# Substitutions in a minibinder against a Haloarcula protein

The target was the halobacterial output domain-containing protein from Haloarcula.

Target sequence: MTRHVQPTESVSEAVVKAVSTTEDCRPTALPPLYNAVNPEALDKIFTVTNNETPTRSGQITFQYSDSVVRIRTNGSPTVQASKRSEGSE

Starting binder sequence: SEEEEKEIEAVIKPIKEAEKEGKSDQEVNAIFLEALSEMSSYRAMKRVVREARKRYPGIFDITFDD

In silico complex, binder last:
């Protein structure tokens, strides 16, 4: 699934929501995000917290729970999550 | 510039130490992301990601476009 990061949520919140949707579980059933990535660092790198025009363009990919997460920030940040066993092989 | 070089080396040094201590690729990646998030220059961030990926191919899953 692909999720646009909302202006009112952090990138790390968007990741948890995307993965819980992908795995069809409650967010509280997921392991802590910090086991896979530092949420504070993730938010600092990819979230524009003020009215700046984002000039950053990039991506990060990591495994979290049973999913592969890909974050892109070409303009507005998006989060993709897909199960590791799905569609890859 | 010398300021950018110092920032880049400040990120590279802890990665080198973590790899030397045998930390996992995921731990090394986490250390890198934390250090990267503290940088003040996007230009320096792009350089350090390029250098880190060159020195440690296949470890870092973060990239910036030009």
């Amino acid at each position: 699934m692909t999720r646009h990061v909302q202006p009112t949520e952090s990138v790390s919140e968007a990741v948890v929501k995307a993965v819980s949707t992908t795995e069809d579980c409650r967010p509280t059933a997921l392991p802590p995000l910090y086991n896979a990535v530092n949420p504070e660092a993730l938010d600092k790198i990819f979230t524009v917290t003020n009215n700046e025009t984002p000039t950053r363009s990039g991506q990060i990919t990591f495994q979290y729970s049973d999913s592969v997460v890909r974050i892109r920030t070409n303009g507005s940040p998006t989060v993709q999550a897909s199960k590791r066993s799905e569609g890859s092989e | 510039s010398e300021e950018e070089e110092k920032e880049i080396e400040a990120v590279i040094k802890p990665i080198k130490e973590a790899e030397k201590e045998g930390k996992s690729d995921q731990e090394v990646n986490a250390i890198f992301l934390e250090a990267l998030s503290e940088m003040s220059s996007y230009r320096a961030m792009k350089r350090v990601v390029r250098e880190a990926r060159k020195r440690y191919p296949g470890i870092f899953d973060i990239t910036f476009d030009d």

All structures and binding outcomes described here were computed, and none was measured.

## Trial 1: p.Asp61Thr

The binder's loop residue Asp61 lay against target Thr61, their backbones joined by a hydrogen bond. The p.Asp61Thr variant was predicted to bind about as well as the starting design. Threonine still touched that target residue and bonded to its backbone, suggesting that the negative charge was dispensable. The starting design remained the template, meaning the best design so far, on which each variant was built.

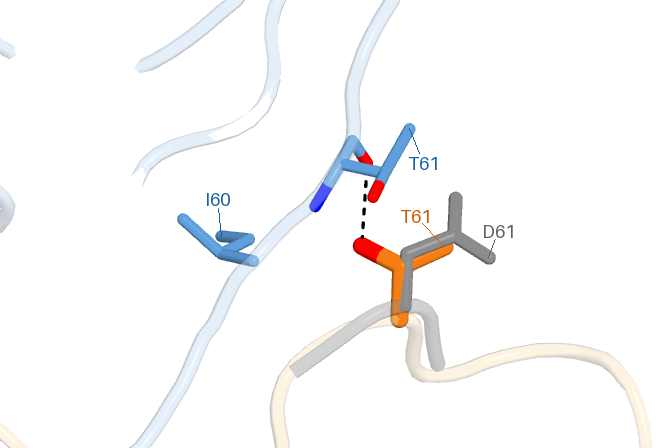
The p.Asp61Thr site, with the old side chain in gray, the new one in orange, and target Ile60 and Thr61 in blue. Throughout, dashed lines are the polar contacts of just the one model drawn; a bond that most other predictions lack is treated as absent in the text.

## Trial 2: p.Asp65Val

Binder Asp65, in a loop, rested against the target's strand residue Ser57, with backbone pairing and further hydrogen bonding between them. If tested, p.Asp65Val was expected to come out behind the template. No reliable bound arrangement emerged, so its contacts were unknown. Valine's side chain cannot form hydrogen bonds, which may have mattered beside a serine.

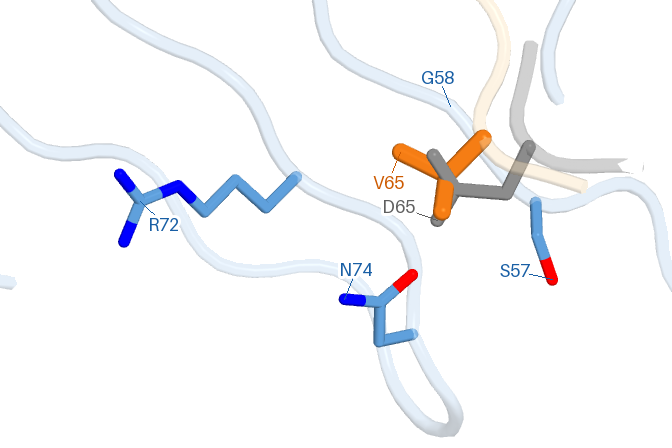
The p.Asp65Val substitution with target Ser57, Gly58, Arg72 and Asn74.

## Trial 3: p.Leu36Met

Leu36, in the binder's second helix, lay against Ile45 in a target helix. The predicted outcome of p.Leu36Met for target engagement was a loss. Methionine still reached Ile45, but binder Ser37 lost contact with that residue, as did binder Ile62 with target Phe46. The longer, unbranched side chain may have unsettled the surrounding packing.

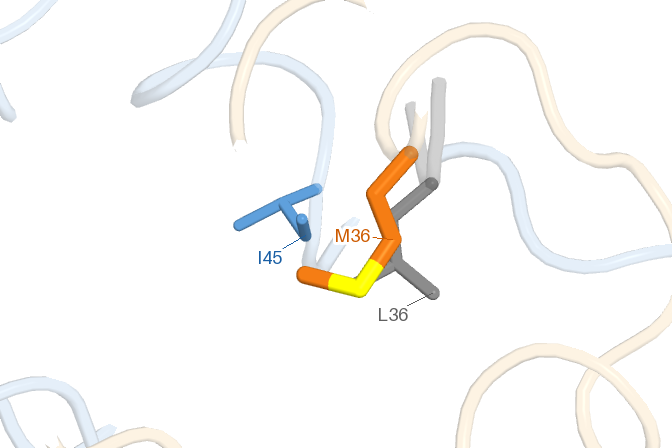
The p.Leu36Met substitution beside target Ile45.

## Trial 4: p.Asp65Gln

Glutamine replaced binder Asp65, the hydrogen-bonding partner of target Ser57. Put simply, p.Asp65Gln was predicted to make the binder stick less tightly. Only the backbone pairing with Ser57 survived at this position, and binder Ile62 no longer touched target Phe46. Although polar, glutamine was probably too long to meet the serine as aspartate had.

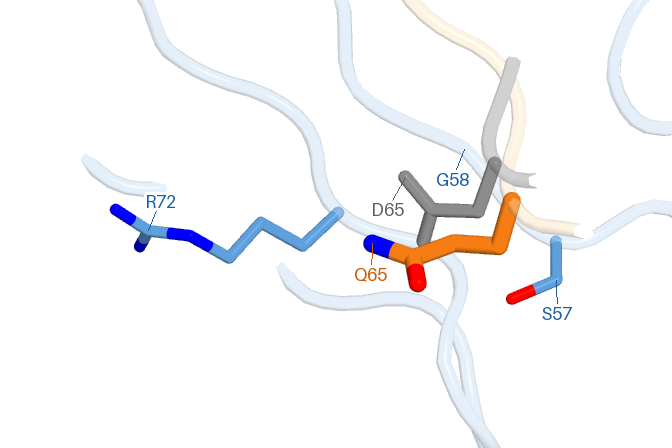
The p.Asp65Gln substitution with target Ser57, Gly58 and Arg72.

## Trial 5: p.Thr63Ser and p.Asp65His

Thr63, in the binder's strand, paired through its backbone with target Gln59, while binder Asp65 held target Ser57. For the variant carrying p.Thr63Ser and p.Asp65His, the modelled interface bound worse. Backbone pairing persisted, histidine lay against target Ser57, Gly58 and Asn74, and binder Leu33 reached target Leu42. However, the additional hydrogen bond to Ser57 disappeared, as it had with glutamine. That was a plausible cause, although the substitutions were not assessed separately.

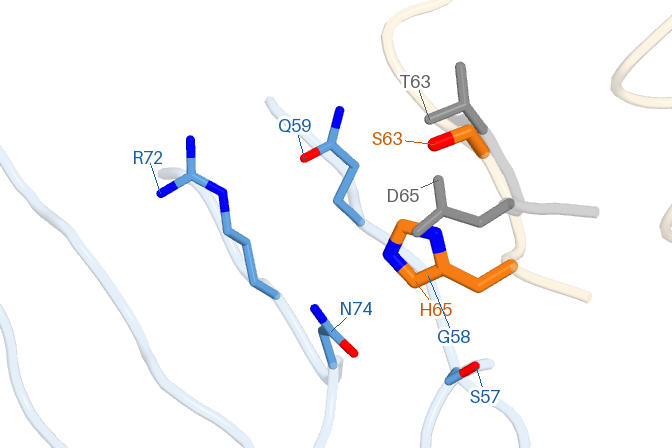
The p.Thr63Ser and p.Asp65His substitutions with target Ser57, Gly58, Gln59, Arg72 and Asn74.

## Trial 6: p.Glu19Ile

Glu19, in the binder's first helix, had no lasting contact with the target. In a test, p.Glu19Ile was expected to finish far ahead of the template, and the variant became the new template. Isoleucine also stayed clear of the target, and binder Asp61 lost its packing against target Thr61, so the contacts did not explain the gain. A hydrophobic side chain may have helped the binder's own helices fit together.

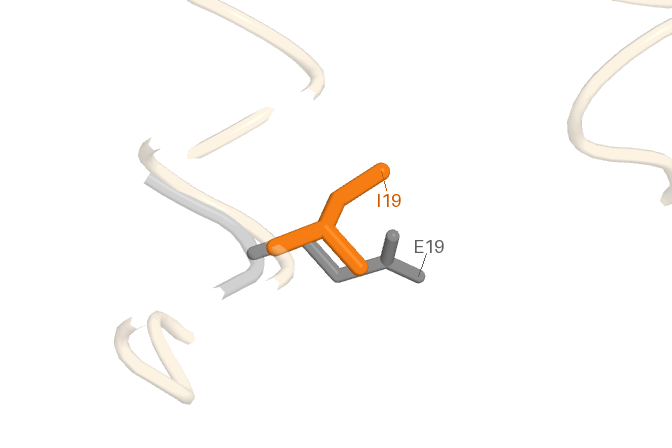
The p.Glu19Ile site, with no target residue near enough to be drawn.

## Trial 7: p.Ser37Ala and p.Ala44Leu

Ser37, in the binder's second helix, touched the target's helical residues Ala41, Lys44 and Ile45, whereas Ala44, in the binder's third helix, had no regular target partner. The computed effect of p.Ser37Ala with p.Ala44Leu on engagement was an improvement, and both entered the template.

Binder Ala37 kept serine's partners, and Leu44 remained outside the interface. Binder Glu34 gained packing against target Asn38, while binder Met45 lost contact with target Ile45. Alanine favors helices more than serine does, and leucine may have filled space within the binder, but neither could be credited alone.

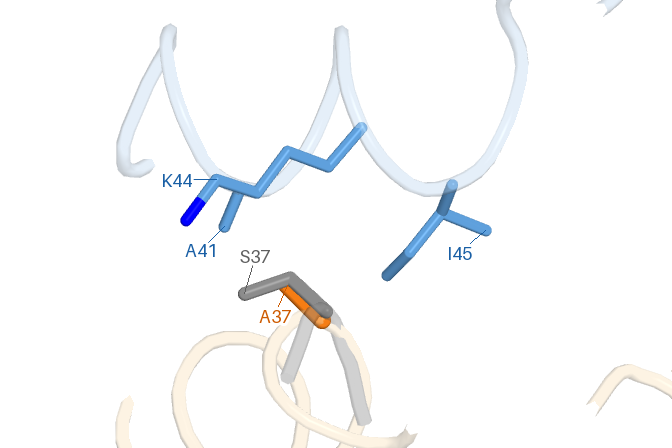
The p.Ser37Ala substitution with target Ala41, Lys44 and Ile45.

## Trial 8: p.Glu34Tyr and p.Met45Trp

Glu34, in the binder's second helix, touched and hydrogen-bonded to target Asn38, and Met45, in the third helix, lay against target Arg56. In plain terms, p.Glu34Tyr with p.Met45Trp was predicted to make the binder stick far less tightly. The variant could not be placed on the target with confidence. Either aromatic side chain, or both, may have been too bulky for the target loops opposite.

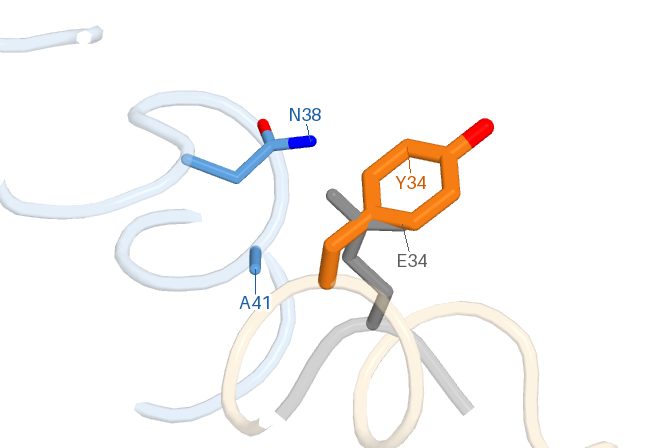
The p.Glu34Tyr substitution with target Asn38 and Ala41.

## Trial 9: p.Phe32Leu

Phe32 sat in the binder's second helix without consistently touching the target. The p.Phe32Leu variant was predicted to bind better, and it became the template. Leucine had no steady target partner either, but binder Tyr42 gained contact with target Pro54, and binder Met45 regained target Ile45. The smaller side chain may have acted indirectly, letting the third helix settle more closely against the target.

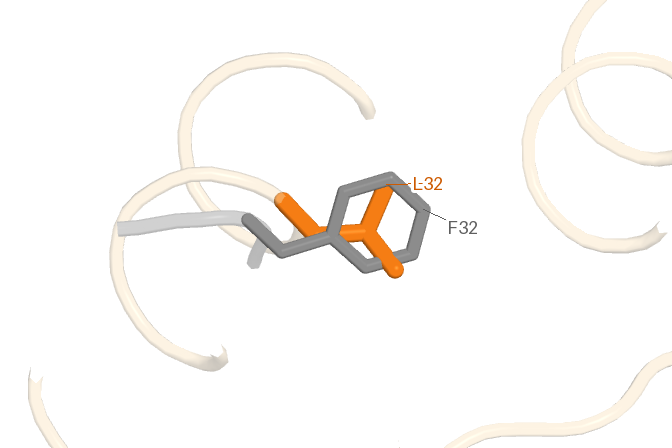
The p.Phe32Leu site, with no target residue within drawing range.

## Trial 10: p.Tyr42Gln and p.Asp65Asn

Tyr42, in the binder's third helix, lay across the target's loop residues Glu52, Pro54 and Arg56. It also bonded to the backbone of target Ser57, the partner of binder Asp65. If tested together, p.Tyr42Gln and p.Asp65Asn were expected to fall far behind the template.

Glutamine touched only Pro54, while asparagine kept the packing and backbone pairing with Ser57 but lacked the additional hydrogen bond. Binder Met45 lost target Arg56, and binder Phe64 exchanged target Ile45 for Gly58. Removing tyrosine's broad ring and hydroxyl probably cost the binder its hold on the loop, although asparagine may have contributed.

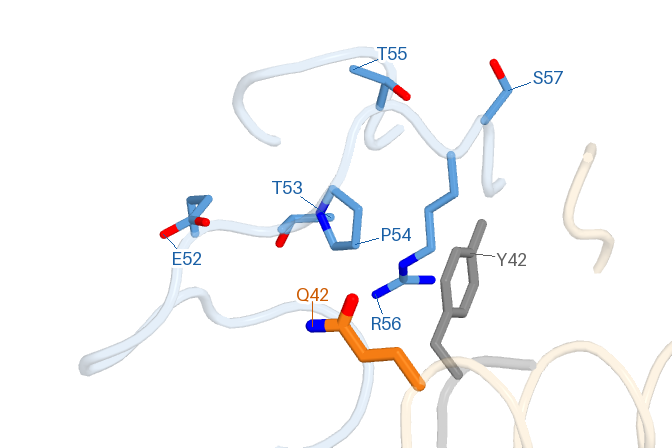
The p.Tyr42Gln substitution with target residues Glu52 through Ser57.

## Trial 11: p.Leu36Ile

Binder Leu36, which rested on target Ile45, was exchanged for its isomer. The predicted result of p.Leu36Ile for engagement was essentially no change, and the template kept leucine. Isoleucine preserved the contact, and binder Ala37 and Ile62 also reached Ile45 while binder Met45 withdrew from it. Taken with the methionine variant, this suggested that a compact, branched hydrophobic side chain suited position 36.

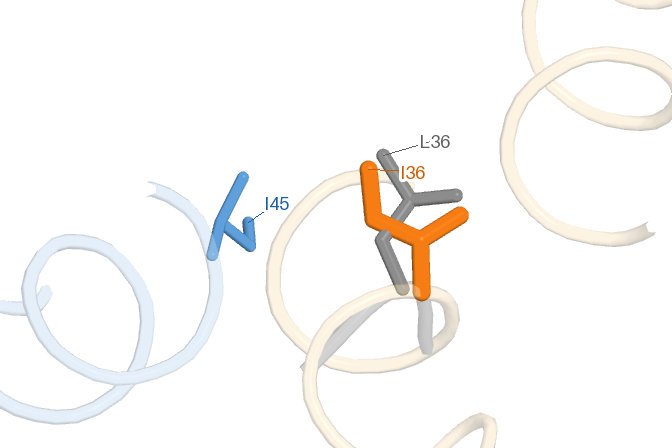
The p.Leu36Ile substitution beside target Ile45.

## Trial 12: p.Asp61Thr and p.Asp65Asn

Binder Asp61 and Asp65 flanked the short strand, hydrogen-bonding to target Thr61 and Ser57, respectively. Put simply, p.Asp61Thr with p.Asp65Asn was predicted to leave the binder sticking much as before, and neither was retained.

Threonine added packing and hydrogen bonding to target Thr61 without evident benefit. Asparagine this time preserved all of aspartate's interactions with Ser57. Position 65 therefore seemed to need a short, hydrogen-bonding side chain more than a charge, which also pointed to the loss of tyrosine as the main problem in trial 10.

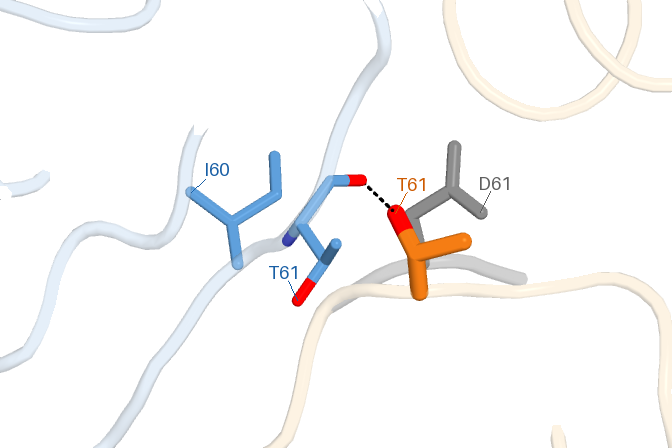
The p.Asp61Thr substitution with target Ile60 and Thr61.

## Trial 13: p.Thr63His and p.Phe64Lys

In the binder's strand, Thr63 paired with the backbone of target Gln59, and Phe64 leaned on target Ile45. For the variant combining p.Thr63His and p.Phe64Lys, predicted binding was far worse. The calculation gave no dependable complex. Placing a charged lysine against hydrophobic Ile45 was a likely penalty, but an effect of histidine could not be excluded.

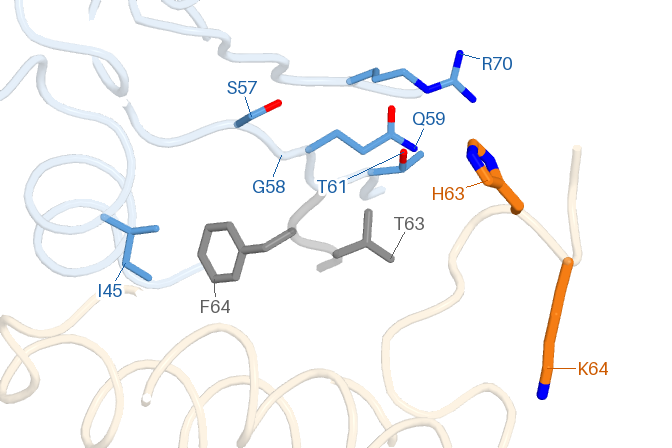
The p.Thr63His and p.Phe64Lys variant overlaid on the template's pose, with target Ile45, Ser57, Gly58, Gln59, Thr61 and Arg70.

## Trial 14: p.Glu34Leu

Binder Glu34 formed a hydrogen bond with the target's loop residue Asn38. If tested, p.Glu34Leu was expected to come out roughly level with the template, which kept glutamate. Leucine only grazed Asn38, so the hydrogen bond apparently contributed little. Its loss alone was thus unlikely to explain trial 8, leaving the bulk of tyrosine or the change at position 45 as better candidates.

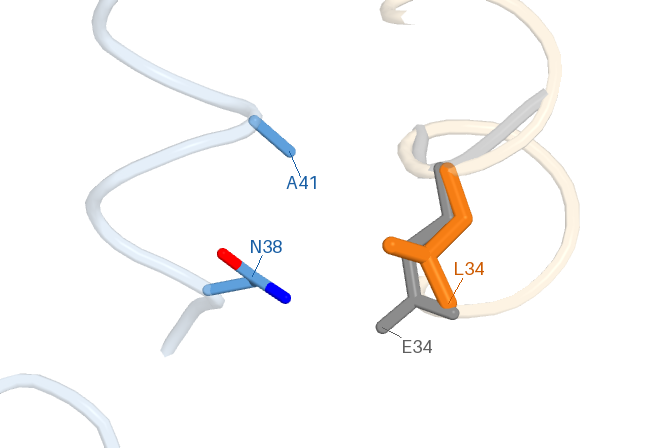
The p.Glu34Leu substitution with target Asn38 and Ala41.

## Trial 15: p.Gln26Arg

Gln26, in the binder's second helix, hydrogen-bonded to the backbone of the target's helical residue Asn35. The computed outcome of p.Gln26Arg for engagement was a large loss. Arginine kept that bond, yet binder Tyr42 lost contact with target Glu52 and Pro54. The local contacts did not account for the result, though the longer, charged side chain may have shifted how the binder sat.

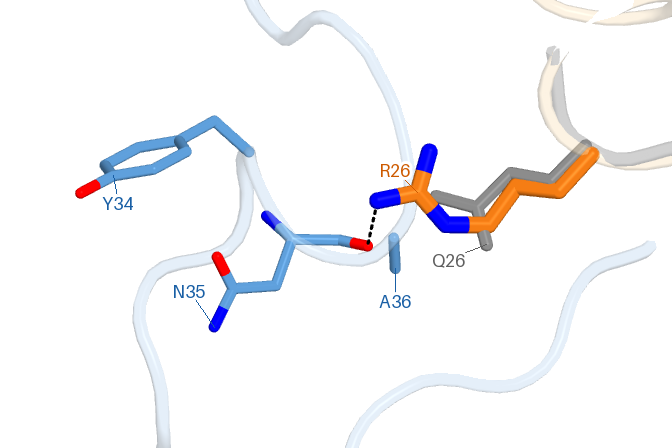
The p.Gln26Arg substitution with target Tyr34, Asn35 and Ala36.

## Trial 16: p.Ala37Leu and p.Asp65Asn

Binder Ala37 nestled against target Ala41 and Lys44, while binder Asp65 bonded to target Ser57. In short, p.Ala37Leu with p.Asp65Asn was predicted to make the binder hold far less tightly. No convincing bound structure was obtained. Because asparagine had been tolerated in trial 12, leucine was the likelier cause, probably crowding the target helix where serine and alanine had fitted.

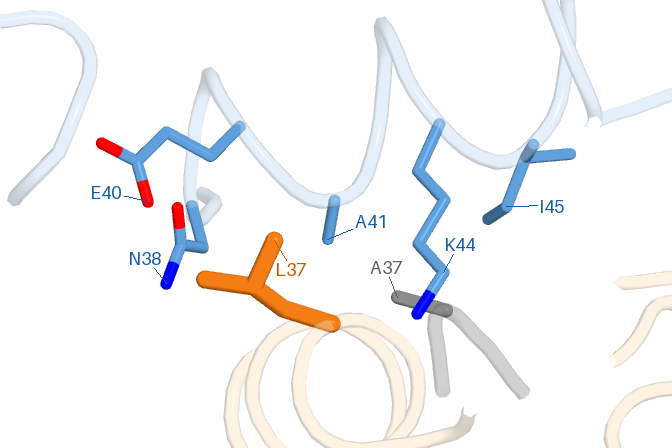
The p.Ala37Leu substitution with target Asn38, Glu40, Ala41, Lys44 and Ile45.

## The design carrying p.Glu19Ile, p.Phe32Leu, p.Ser37Ala and p.Ala44Leu

The template established in trial 9 was the best design overall. It was predicted to bind far better than the starting design, and its interface was modelled with confidence.

Final binder sequence: SEEEEKEIEAVIKPIKEAIKEGKSDQEVNAILLEALAEMSSYRLMKRVVREARKRYPGIFDITFDD

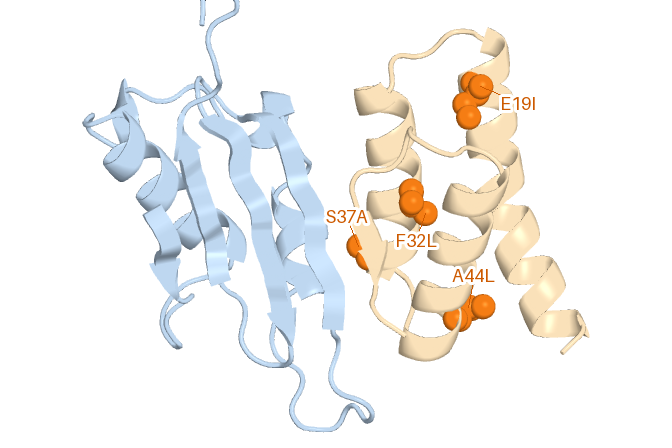
The whole final complex, with the target in pale blue, the binder in pale orange, and side chains that differ from the start as orange spheres.

## What the predictions favored

The modelled interface centered on a hydrophobic patch formed by target Ile45, Phe46 and Ile60, covered by binder Leu33, Leu36, Met45, Ile62 and Phe64. Beside it, binder positions 61, 63 and 65 paired through their backbones with target Thr61, Gln59 and Ser57. Binder Glu38 formed a salt bridge with target Lys44, although it was never varied, nor were binder Leu33 and Ile62.

Within the binder, the predictions favored glutamine at position 26, leucine or isoleucine at 36, a small residue at 37, tyrosine at 42 to span the target loop, and aspartate or possibly asparagine at 65. Position 34 tolerated leucine, and 61 tolerated threonine. Every predicted gain included an aliphatic residue placed outside the interface, at 19, 32 or 44, suggesting that the binder's own packing mattered too.

The predictions argued against arginine at binder position 26, methionine at 36, and nonpolar or longer side chains at 65. Less directly, because the evidence came from paired substitutions, they also disfavored leucine at 37, glutamine at 42, large aromatics at 34 and 45 together, and histidine at 63 combined with lysine at 64.